The target is aminoglycoside N(6')-acetyltransferase type 1, a bacterial enzyme that inactivates aminoglycoside antibiotics. The site is a largely helical surface, bordered by strands and loops.

Target sequence: METIHTATYLDLHELLPLFRDLWPDDEPTGLHQTLTEILSSNKFRIWVSRQDTTATGFIYVSIRYDYVEGADHSPTGFVEGIYVRPAFRKNGIAYRLLQAGEQWLREAGCRQIGSDMQFDNQMSFDFHHRAGFVEAGRLITFIKDL

Starting antibody Fv: VH: EVQLVESGGGLVQPGKSLKLSCEASGFTFSKYLMHWVRQAPGRGLESVAYIDLNGDEAKYADAVKGRFTVSRDNAKNLLFLQMNILKSEDTAMYYCAREEHAIDYWGQGTMVTVSS VL: DIQMTQSPSSLPASLGDRVTINCQASQDTSSYFNWYQQKPGKAPKLLIYYDDKLADGVPSRFSGSGSGRDSSFTISSLESEDIGSYYCQQPDSDSVTFGPGTKLEIK

Modelled complex:
Amino acid sequence: METIHTATYLDLHELLPLFRDLWPDDEPTGLHQTLTEILSSNKFRIWVSRQDTTATGFIYVSIRYDYVEGADHSPTGFVEGIYVRPAFRKNGIAYRLLQAGEQWLREAGCRQIGSDMQFDNQMSFDFHHRAGFVEAGRLITFIKDL
Amino acid sequence: EVQLVESGGGLVQPGKSLKLSCEASGFTFSKYLMHWVRQAPGRGLESVAYIDLNGDEAKYADAVKGRFTVSRDNAKNLLFLQMNILKSEDTAMYYCAREEHAIDYWGQGTMVTVSS
Amino acid sequence: DIQMTQSPSSLPASLGDRVTINCQASQDTSSYFNWYQQKPGKAPKLLIYYDDKLADGVPSRFSGSGSGRDSSFTISSLESEDIGSYYCQQPDSDSVTFGPGTKLEIK
């Protein structure tokens, strides 16, 4: 039976591997600190999808008051990350996770939701397109050491 | 230094109640998940209950659901385990334990013996 | 609920031996594995967390790994102070589950 629920500190052990699957360069000790801060904040929210008791994916959203590319309204919701374990993909779980995040963001007063992706990530591009996102722009960023 | 000191164990008859306490010191108690873990004599470790940072949510092993209640008082640095309707199977050393990334500190334990 | 198995349940070994203890969860929970040591008459002590990270003060002869439902714990060269019982653990959302333990003895 599929369920989708807001994450609490009691979900942290199952969220860590899922976050590392999405961001594999992050260390679990650092992610533990980050998740603790996210879960204690009213600007962020995480939903966990489950099949029975097994965590299958998450969505991590924020309320942003600062500039978001392509947004006309403040505050703006933002998808900070969305992930579904490979074995559970193509069953609509990511879309249902997005719906949960969108509902919370609407209740918080957000009228738009932003997201980003790496330029060459075709799977993420296809998901965003099917989910109703419109490409707002592409960024080339530069940095110089001093 | 981190210290966890359990108390309240003893000999008790089946069907009776007992309340365990754990006093924490040497760390910011309200920042950590807290656990009760038990070990029957000659047996392995068995999780009993754990409770979130604020005491708002708790989880229990199936064997104790409906009989045991974990709670915490963050102002006094105390963790509690209320044990009702005790059974002989509850006979064990009960450890208070702290979790950061895993259970990194354990108390010395308090012995609970349930015998008629 | 998740059930854990450990093998072997008892392990006699000689000083200097390489020792490996295996642990398996009944299903893939996505959680990391932790390992604990309990010496006779003492409270347990954390050795390994997040599958393969050493807890503070734990000698480098201890190591761990985790993948899917499986975890391995290794002592590269057994020392006399390593006598005791070893427990794996995999937390999940409903309960924290320990393995049944492995008793390590010097022969």

Numbering runs sequentially along each chain and follows no antibody scheme. At the start, the heavy chain meets target Tyr9, Leu10, His13 and His32, while the light chain covers Leu16, Pro17 and Pro28 and reaches the charged Arg20, Glu27 and Arg85. All structures and binding effects here are predicted, and none is measured. The starting Fv serves as the first lead.

## Mutant 1

With light-chain Tyr49 to Lys and Asp94 to Ser in the sequence, predicted affinity falls far below that of the current lead. Framework Tyr49 only grazes target Thr29, while Asp94 in CDR-L3 rests against target Thr53. The mutant cannot be placed reliably on the target, and these modest contacts do not explain so large a loss.

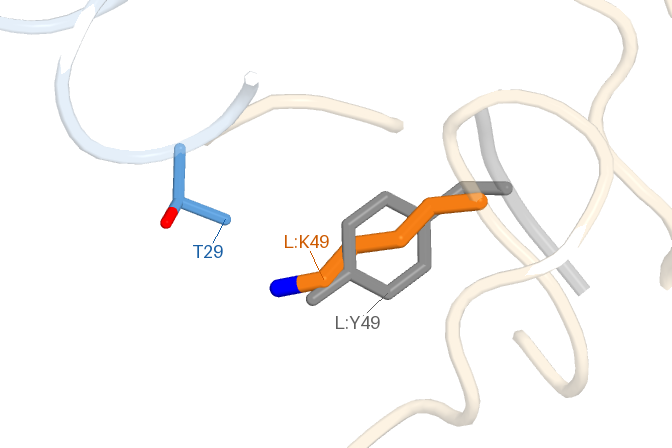
Light-chain Tyr49 to Lys near target Thr29, with the old side chain gray, the new one orange and the target blue. Dashes in these pictures mark polar contacts in a single prediction; the text counts only contacts that most of the models share.

## Mutant 2

Heavy-chain Glu57 to Leu with His101 to Ala ranks far below the current lead in predicted binding. Glu57 in CDR-H2 lies against target Leu10, and His101 in CDR-H3 against target Thr29 and His32. Alanine probably cannot fill the space left by the ring, but no dependable complex emerges, and either mutation could be responsible.

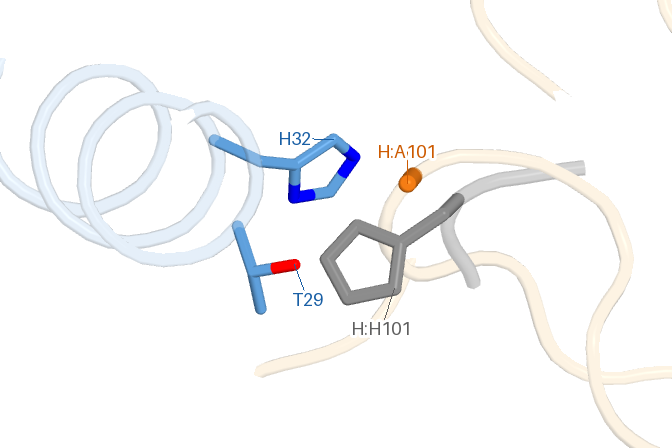
Heavy-chain His101 to Ala, with target Thr29 and His32.

## Mutant 3

The variant carrying heavy-chain Asp52 to Gly and Glu57 to Lys is predicted to be a much weaker binder than the current lead. Both original residues touch target Leu10, and the mutant's placement is uncertain. Glycine may loosen CDR-H2, while lysine reverses a charge in the same loop.

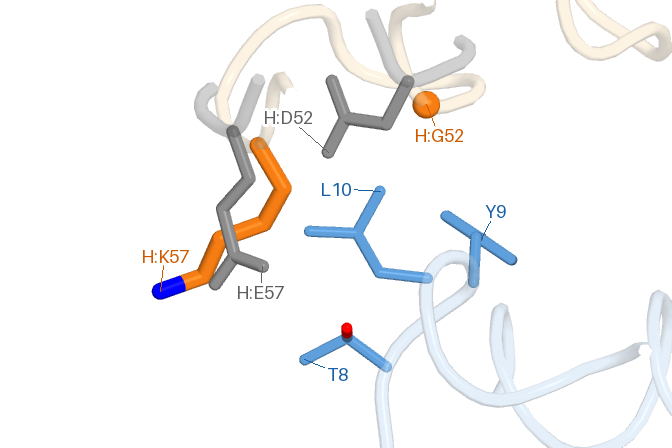
Heavy-chain Asp52 to Gly and Glu57 to Lys, with target Thr8, Tyr9 and Leu10.

## Mutant 4

For light-chain Tyr32 to Ile and Asp92 to Ile, the prediction is far weaker binding. Tyr32 in CDR-L1 contacts target Pro17 and Pro28 and hydrogen-bonds to Arg20, whereas Asp92 in CDR-L3 hardly reaches target Glu14. Aromatic rings sit well against prolines, so losing this one is a plausible cause, although there is no reliable mutant complex to inspect.

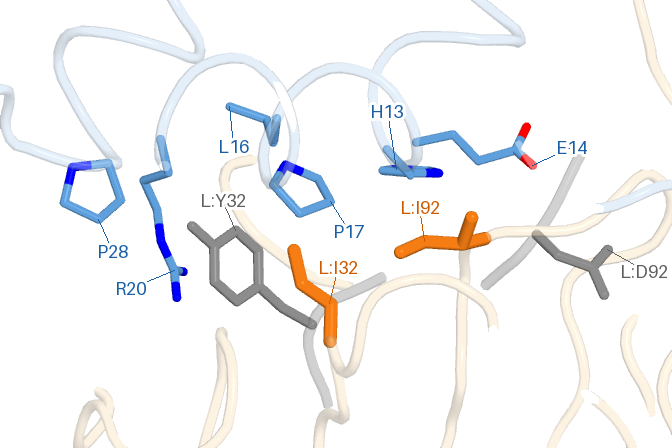
Light-chain Tyr32 to Ile and Asp92 to Ile, with target Glu14, Pro17, Arg20 and Pro28.

## Mutant 5

The mutant with heavy-chain Leu53 to Pro and light-chain Asp92 to Ser is expected to bind far more tightly than the current lead. Proline keeps the contact with target Tyr9, which heavy-chain Leu33 and Asp52 now also reach. Ser92 only brushes target Leu10 and Glu14. Light-chain Ser30 gains a hydrogen bond to the target Glu14 backbone, while light-chain Tyr32 loses target Pro28.

Proline may steady CDR-H2, and serine may relieve repulsion from Glu14, but their contributions cannot be separated. Both are carried forward.

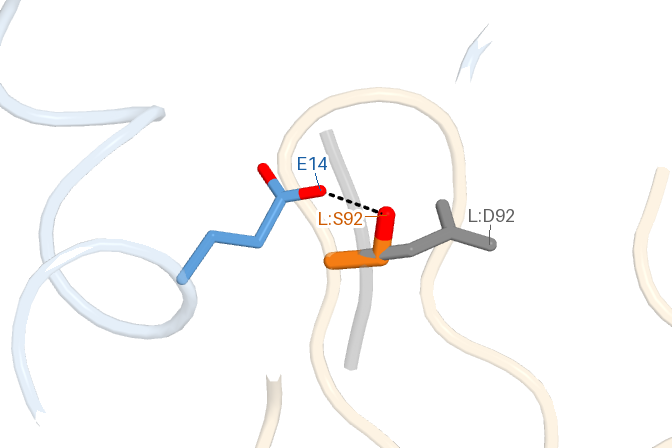
Light-chain Asp92 to Ser beside target Glu14.

## Mutant 6

Once heavy-chain Glu100 to Ala and light-chain Ser93 to His are in place, predicted affinity is about unchanged. Position 100 hydrogen-bonds to target His32 through its backbone, which alanine also supplies. Histidine, like serine, hydrogen-bonds to target Asp11 and Arg50, although only its backbone bonds to Glu14. Neither mutation is kept.

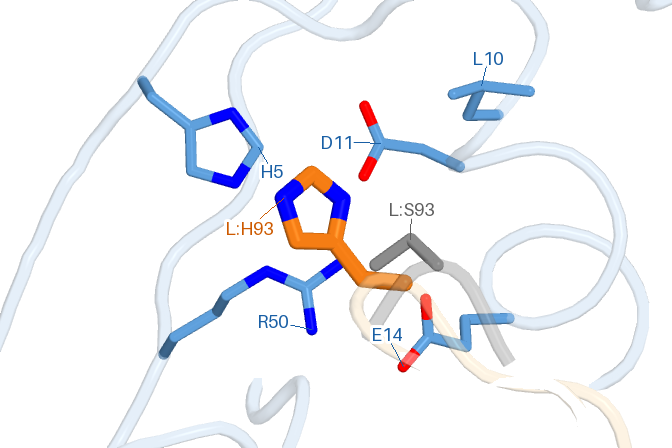
Light-chain Ser93 to His, with target Asp11, Glu14 and Arg50.

## Mutant 7

Heavy-chain Glu57 to Tyr with light-chain Pro91 to Thr places below the current lead in computed binding. Tyrosine lies against target Thr8 and Leu10 but lacks the glutamate's hydrogen bond to Thr8. Threonine preserves the contact with target His13, yet may relax CDR-L3, where Ser93 trades a hydrogen bond to target Glu14 for one to the Thr53 backbone.

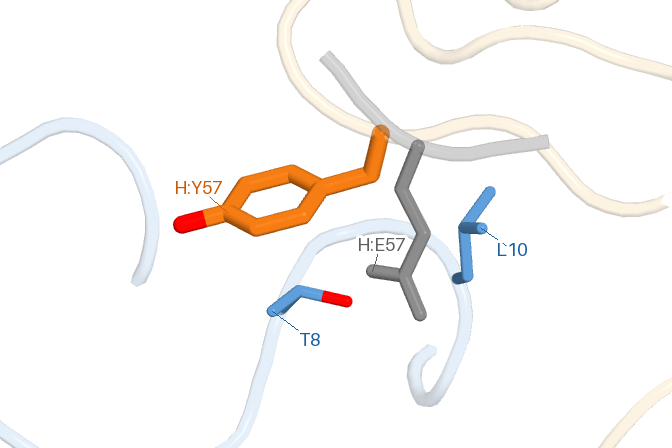
Heavy-chain Glu57 to Tyr, with target Thr8 and Leu10.

## Mutant 8

The variant with heavy-chain Lys59 to Glu and light-chain Asp28 to Glu is modelled as a weaker binder than the current lead. Glu28 retains the salt bridge to target Arg85 and adds a backbone hydrogen bond to Thr54. Glu59, however, nearly loses contact with target Leu10, perhaps because it offers less hydrocarbon than lysine. The hydrogen bond from heavy-chain Glu57 to target Thr8 also disappears.

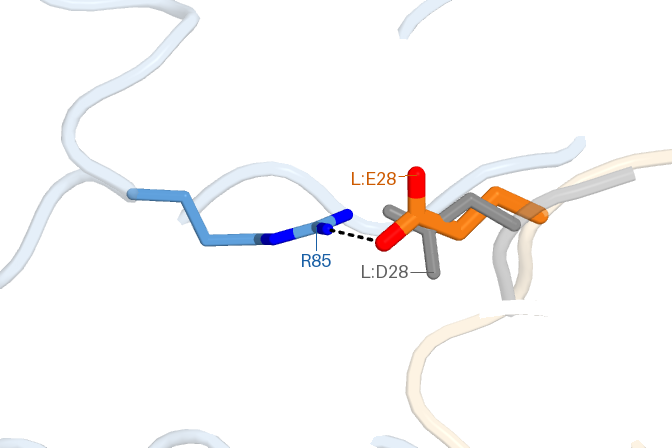
Light-chain Asp28 to Glu beside target Arg85.

## Mutant 9

For heavy-chain Glu99 to Asp and light-chain Ser30 to Gly, the prediction is stronger binding. The shorter acid still touches and hydrogen-bonds to target His13. Glycine gives up the serine's contacts with target Glu14, while nearby light-chain Asp28 gains a backbone hydrogen bond to target Arg85. Glycine may let CDR-L1 settle differently, but other contacts are lost too, so the gain is not readily explained. Both mutations join the lead.

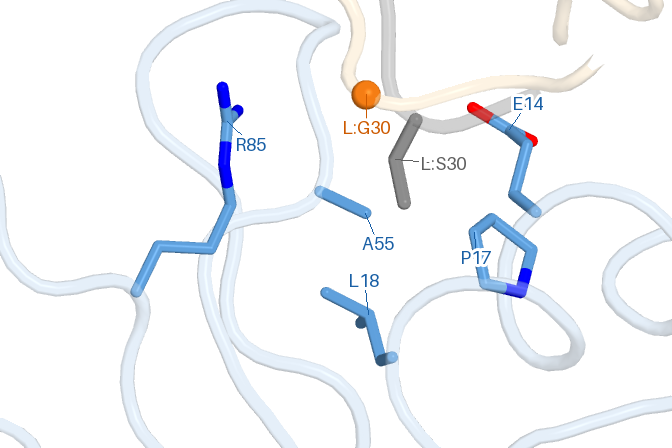
Light-chain Ser30 to Gly, with target Glu14, Pro17 and Arg85.

## Mutant 10

The mutant with heavy-chain Tyr50 to Ile and light-chain Lys53 to Arg is expected to bind more tightly than the current lead. Isoleucine keeps a hydrophobic contact with target Leu10, and arginine keeps both the salt bridge to target Glu27 and the contact with Pro28.

The benefit may be indirect. Heavy-chain Lys59 now hydrogen-bonds to the target Leu10 backbone and forms a salt bridge with Asp11, though it also nears the like-charged target Arg50. This mutant becomes the current lead.

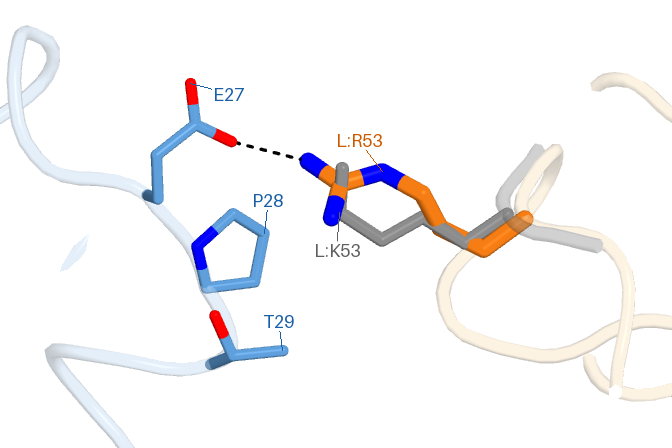
Light-chain Lys53 to Arg, with target Glu27, Pro28 and Thr29.

## Mutant 11

With light-chain Gln27 to Asn and Tyr32 to Ser, predicted affinity is lower. The shorter amide loses the hydrogen bond to target Thr54. Serine merely skims target Pro17 and Arg20, where tyrosine covers Leu16, Arg20 and Pro28. Both replacements seem to lack reach, and heavy-chain Lys59 also loses its hydrogen bond and salt bridge.

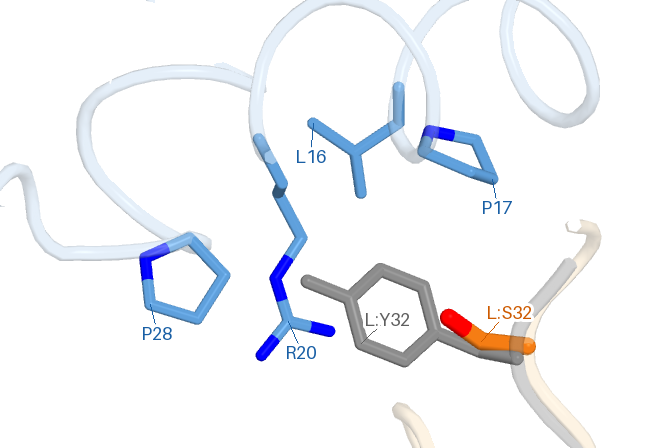
Light-chain Tyr32 to Ser, with target Leu16, Pro17, Arg20 and Pro28.

## Mutant 12

Heavy-chain Leu33 to Ile with Glu100 to Asp ranks below the current lead in predicted binding. Ile33 in CDR-H1 keeps target Tyr9 and adds Leu10, but Asp100 loses the backbone hydrogen bond to target His32. Since alanine preserves that bond in Mutant 6, altered loop geometry is a likelier cause than side-chain length alone.

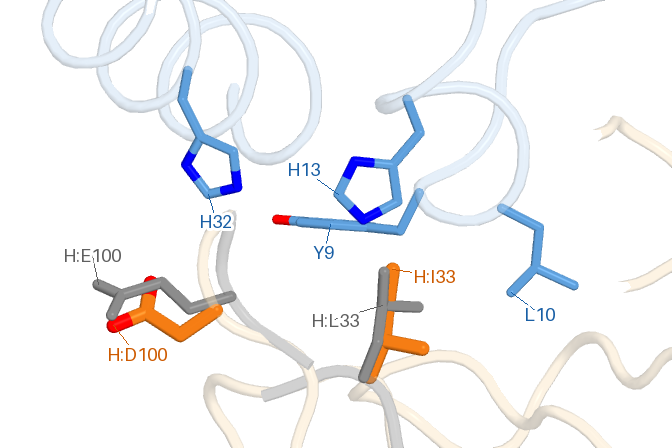
Heavy-chain Leu33 to Ile and Glu100 to Asp, with target Tyr9, Leu10, His13 and His32.

## Mutant 13

The variant with light-chain Ser31 to Leu and Tyr32 to Trp is predicted to bind about as well as the current lead. Tryptophan covers the tyrosine's patch plus target Pro17, and leucine meets target Glu14. Heavy-chain Lys59 loses its hydrogen bond and salt bridge, possibly offsetting the added packing. The lead is unchanged.

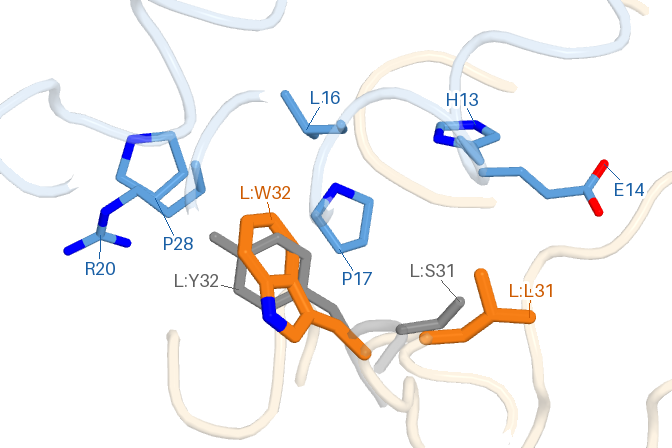
Light-chain Ser31 to Leu and Tyr32 to Trp, with target Glu14, Leu16, Pro17, Arg20 and Pro28.

## Mutant 14

For heavy-chain Lys59 to Val and light-chain Tyr32 to Arg, the prediction is far weaker binding. Valine touches target Leu10 but cannot make the lysine's polar bonds. Arginine contacts only target Pro17 and may be repelled by target Arg20. The Fv shifts, and heavy-chain Ile50 and Asp52 leave target Leu10.

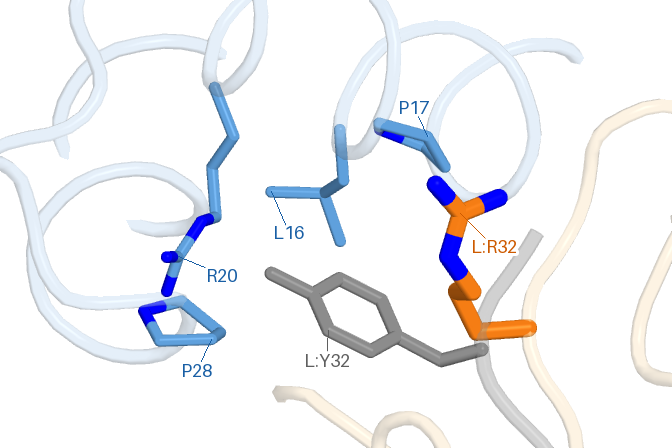
Light-chain Tyr32 to Arg, with target Leu16, Pro17, Arg20 and Pro28.

## What the target asks of a binder

Mutant 10 is the best design overall, with predicted binding far stronger than at the start. It carries heavy-chain Tyr50 to Ile, Leu53 to Pro and Glu99 to Asp, with light-chain Ser30 to Gly, Lys53 to Arg and Asp92 to Ser.

Final sequence: VH: EVQLVESGGGLVQPGKSLKLSCEASGFTFSKYLMHWVRQAPGRGLESVAIIDPNGDEAKYADAVKGRFTVSRDNAKNLLFLQMNILKSEDTAMYYCARDEHAIDYWGQGTMVTVSS VL: DIQMTQSPSSLPASLGDRVTINCQASQDTGSYFNWYQQKPGKAPKLLIYYDDRLADGVPSRFSGSGSGRDSSFTISSLESEDIGSYYCQQPSSDSVTFGPGTKLEIK

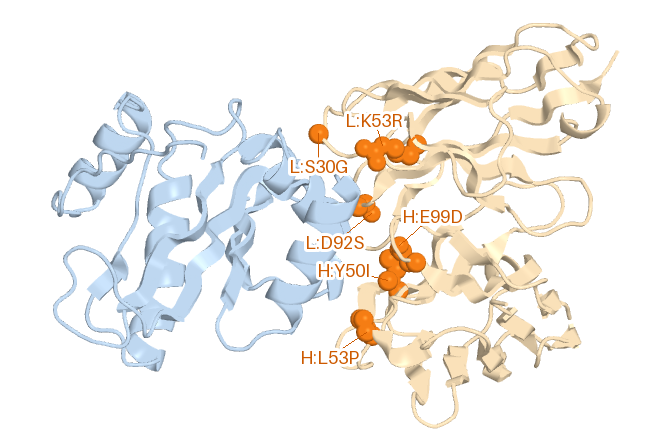
The final complex, with the target pale blue, the Fv pale orange and side chains that differ from the start as orange spheres.

Because all mutations come in pairs, preferences at single positions are inferences. On the heavy chain, the predictions favor nonpolar Leu33, Ile50 and Pro53 around target Tyr9 and Leu10, supported by the Fv's Asp52, Glu57 and a Lys59 that reaches target Asp11. In CDR-H3, they favor an acid at 99 for target His13, with the backbone of 100 and the ring of His101 meeting target His32.

On the light chain, they favor an aromatic residue at 32 over target Leu16, Arg20 and Pro28, alongside light-chain Tyr50. An acid at 28 suits target Arg85, a base at 53 suits target Glu27, and small neutral residues fit at 30 and 92.

The predictions argue against a nonaromatic light-chain residue 32, against replacing heavy-chain Glu57 or Lys59, and, on thinner evidence, against trimming heavy-chain Asp52 or His101.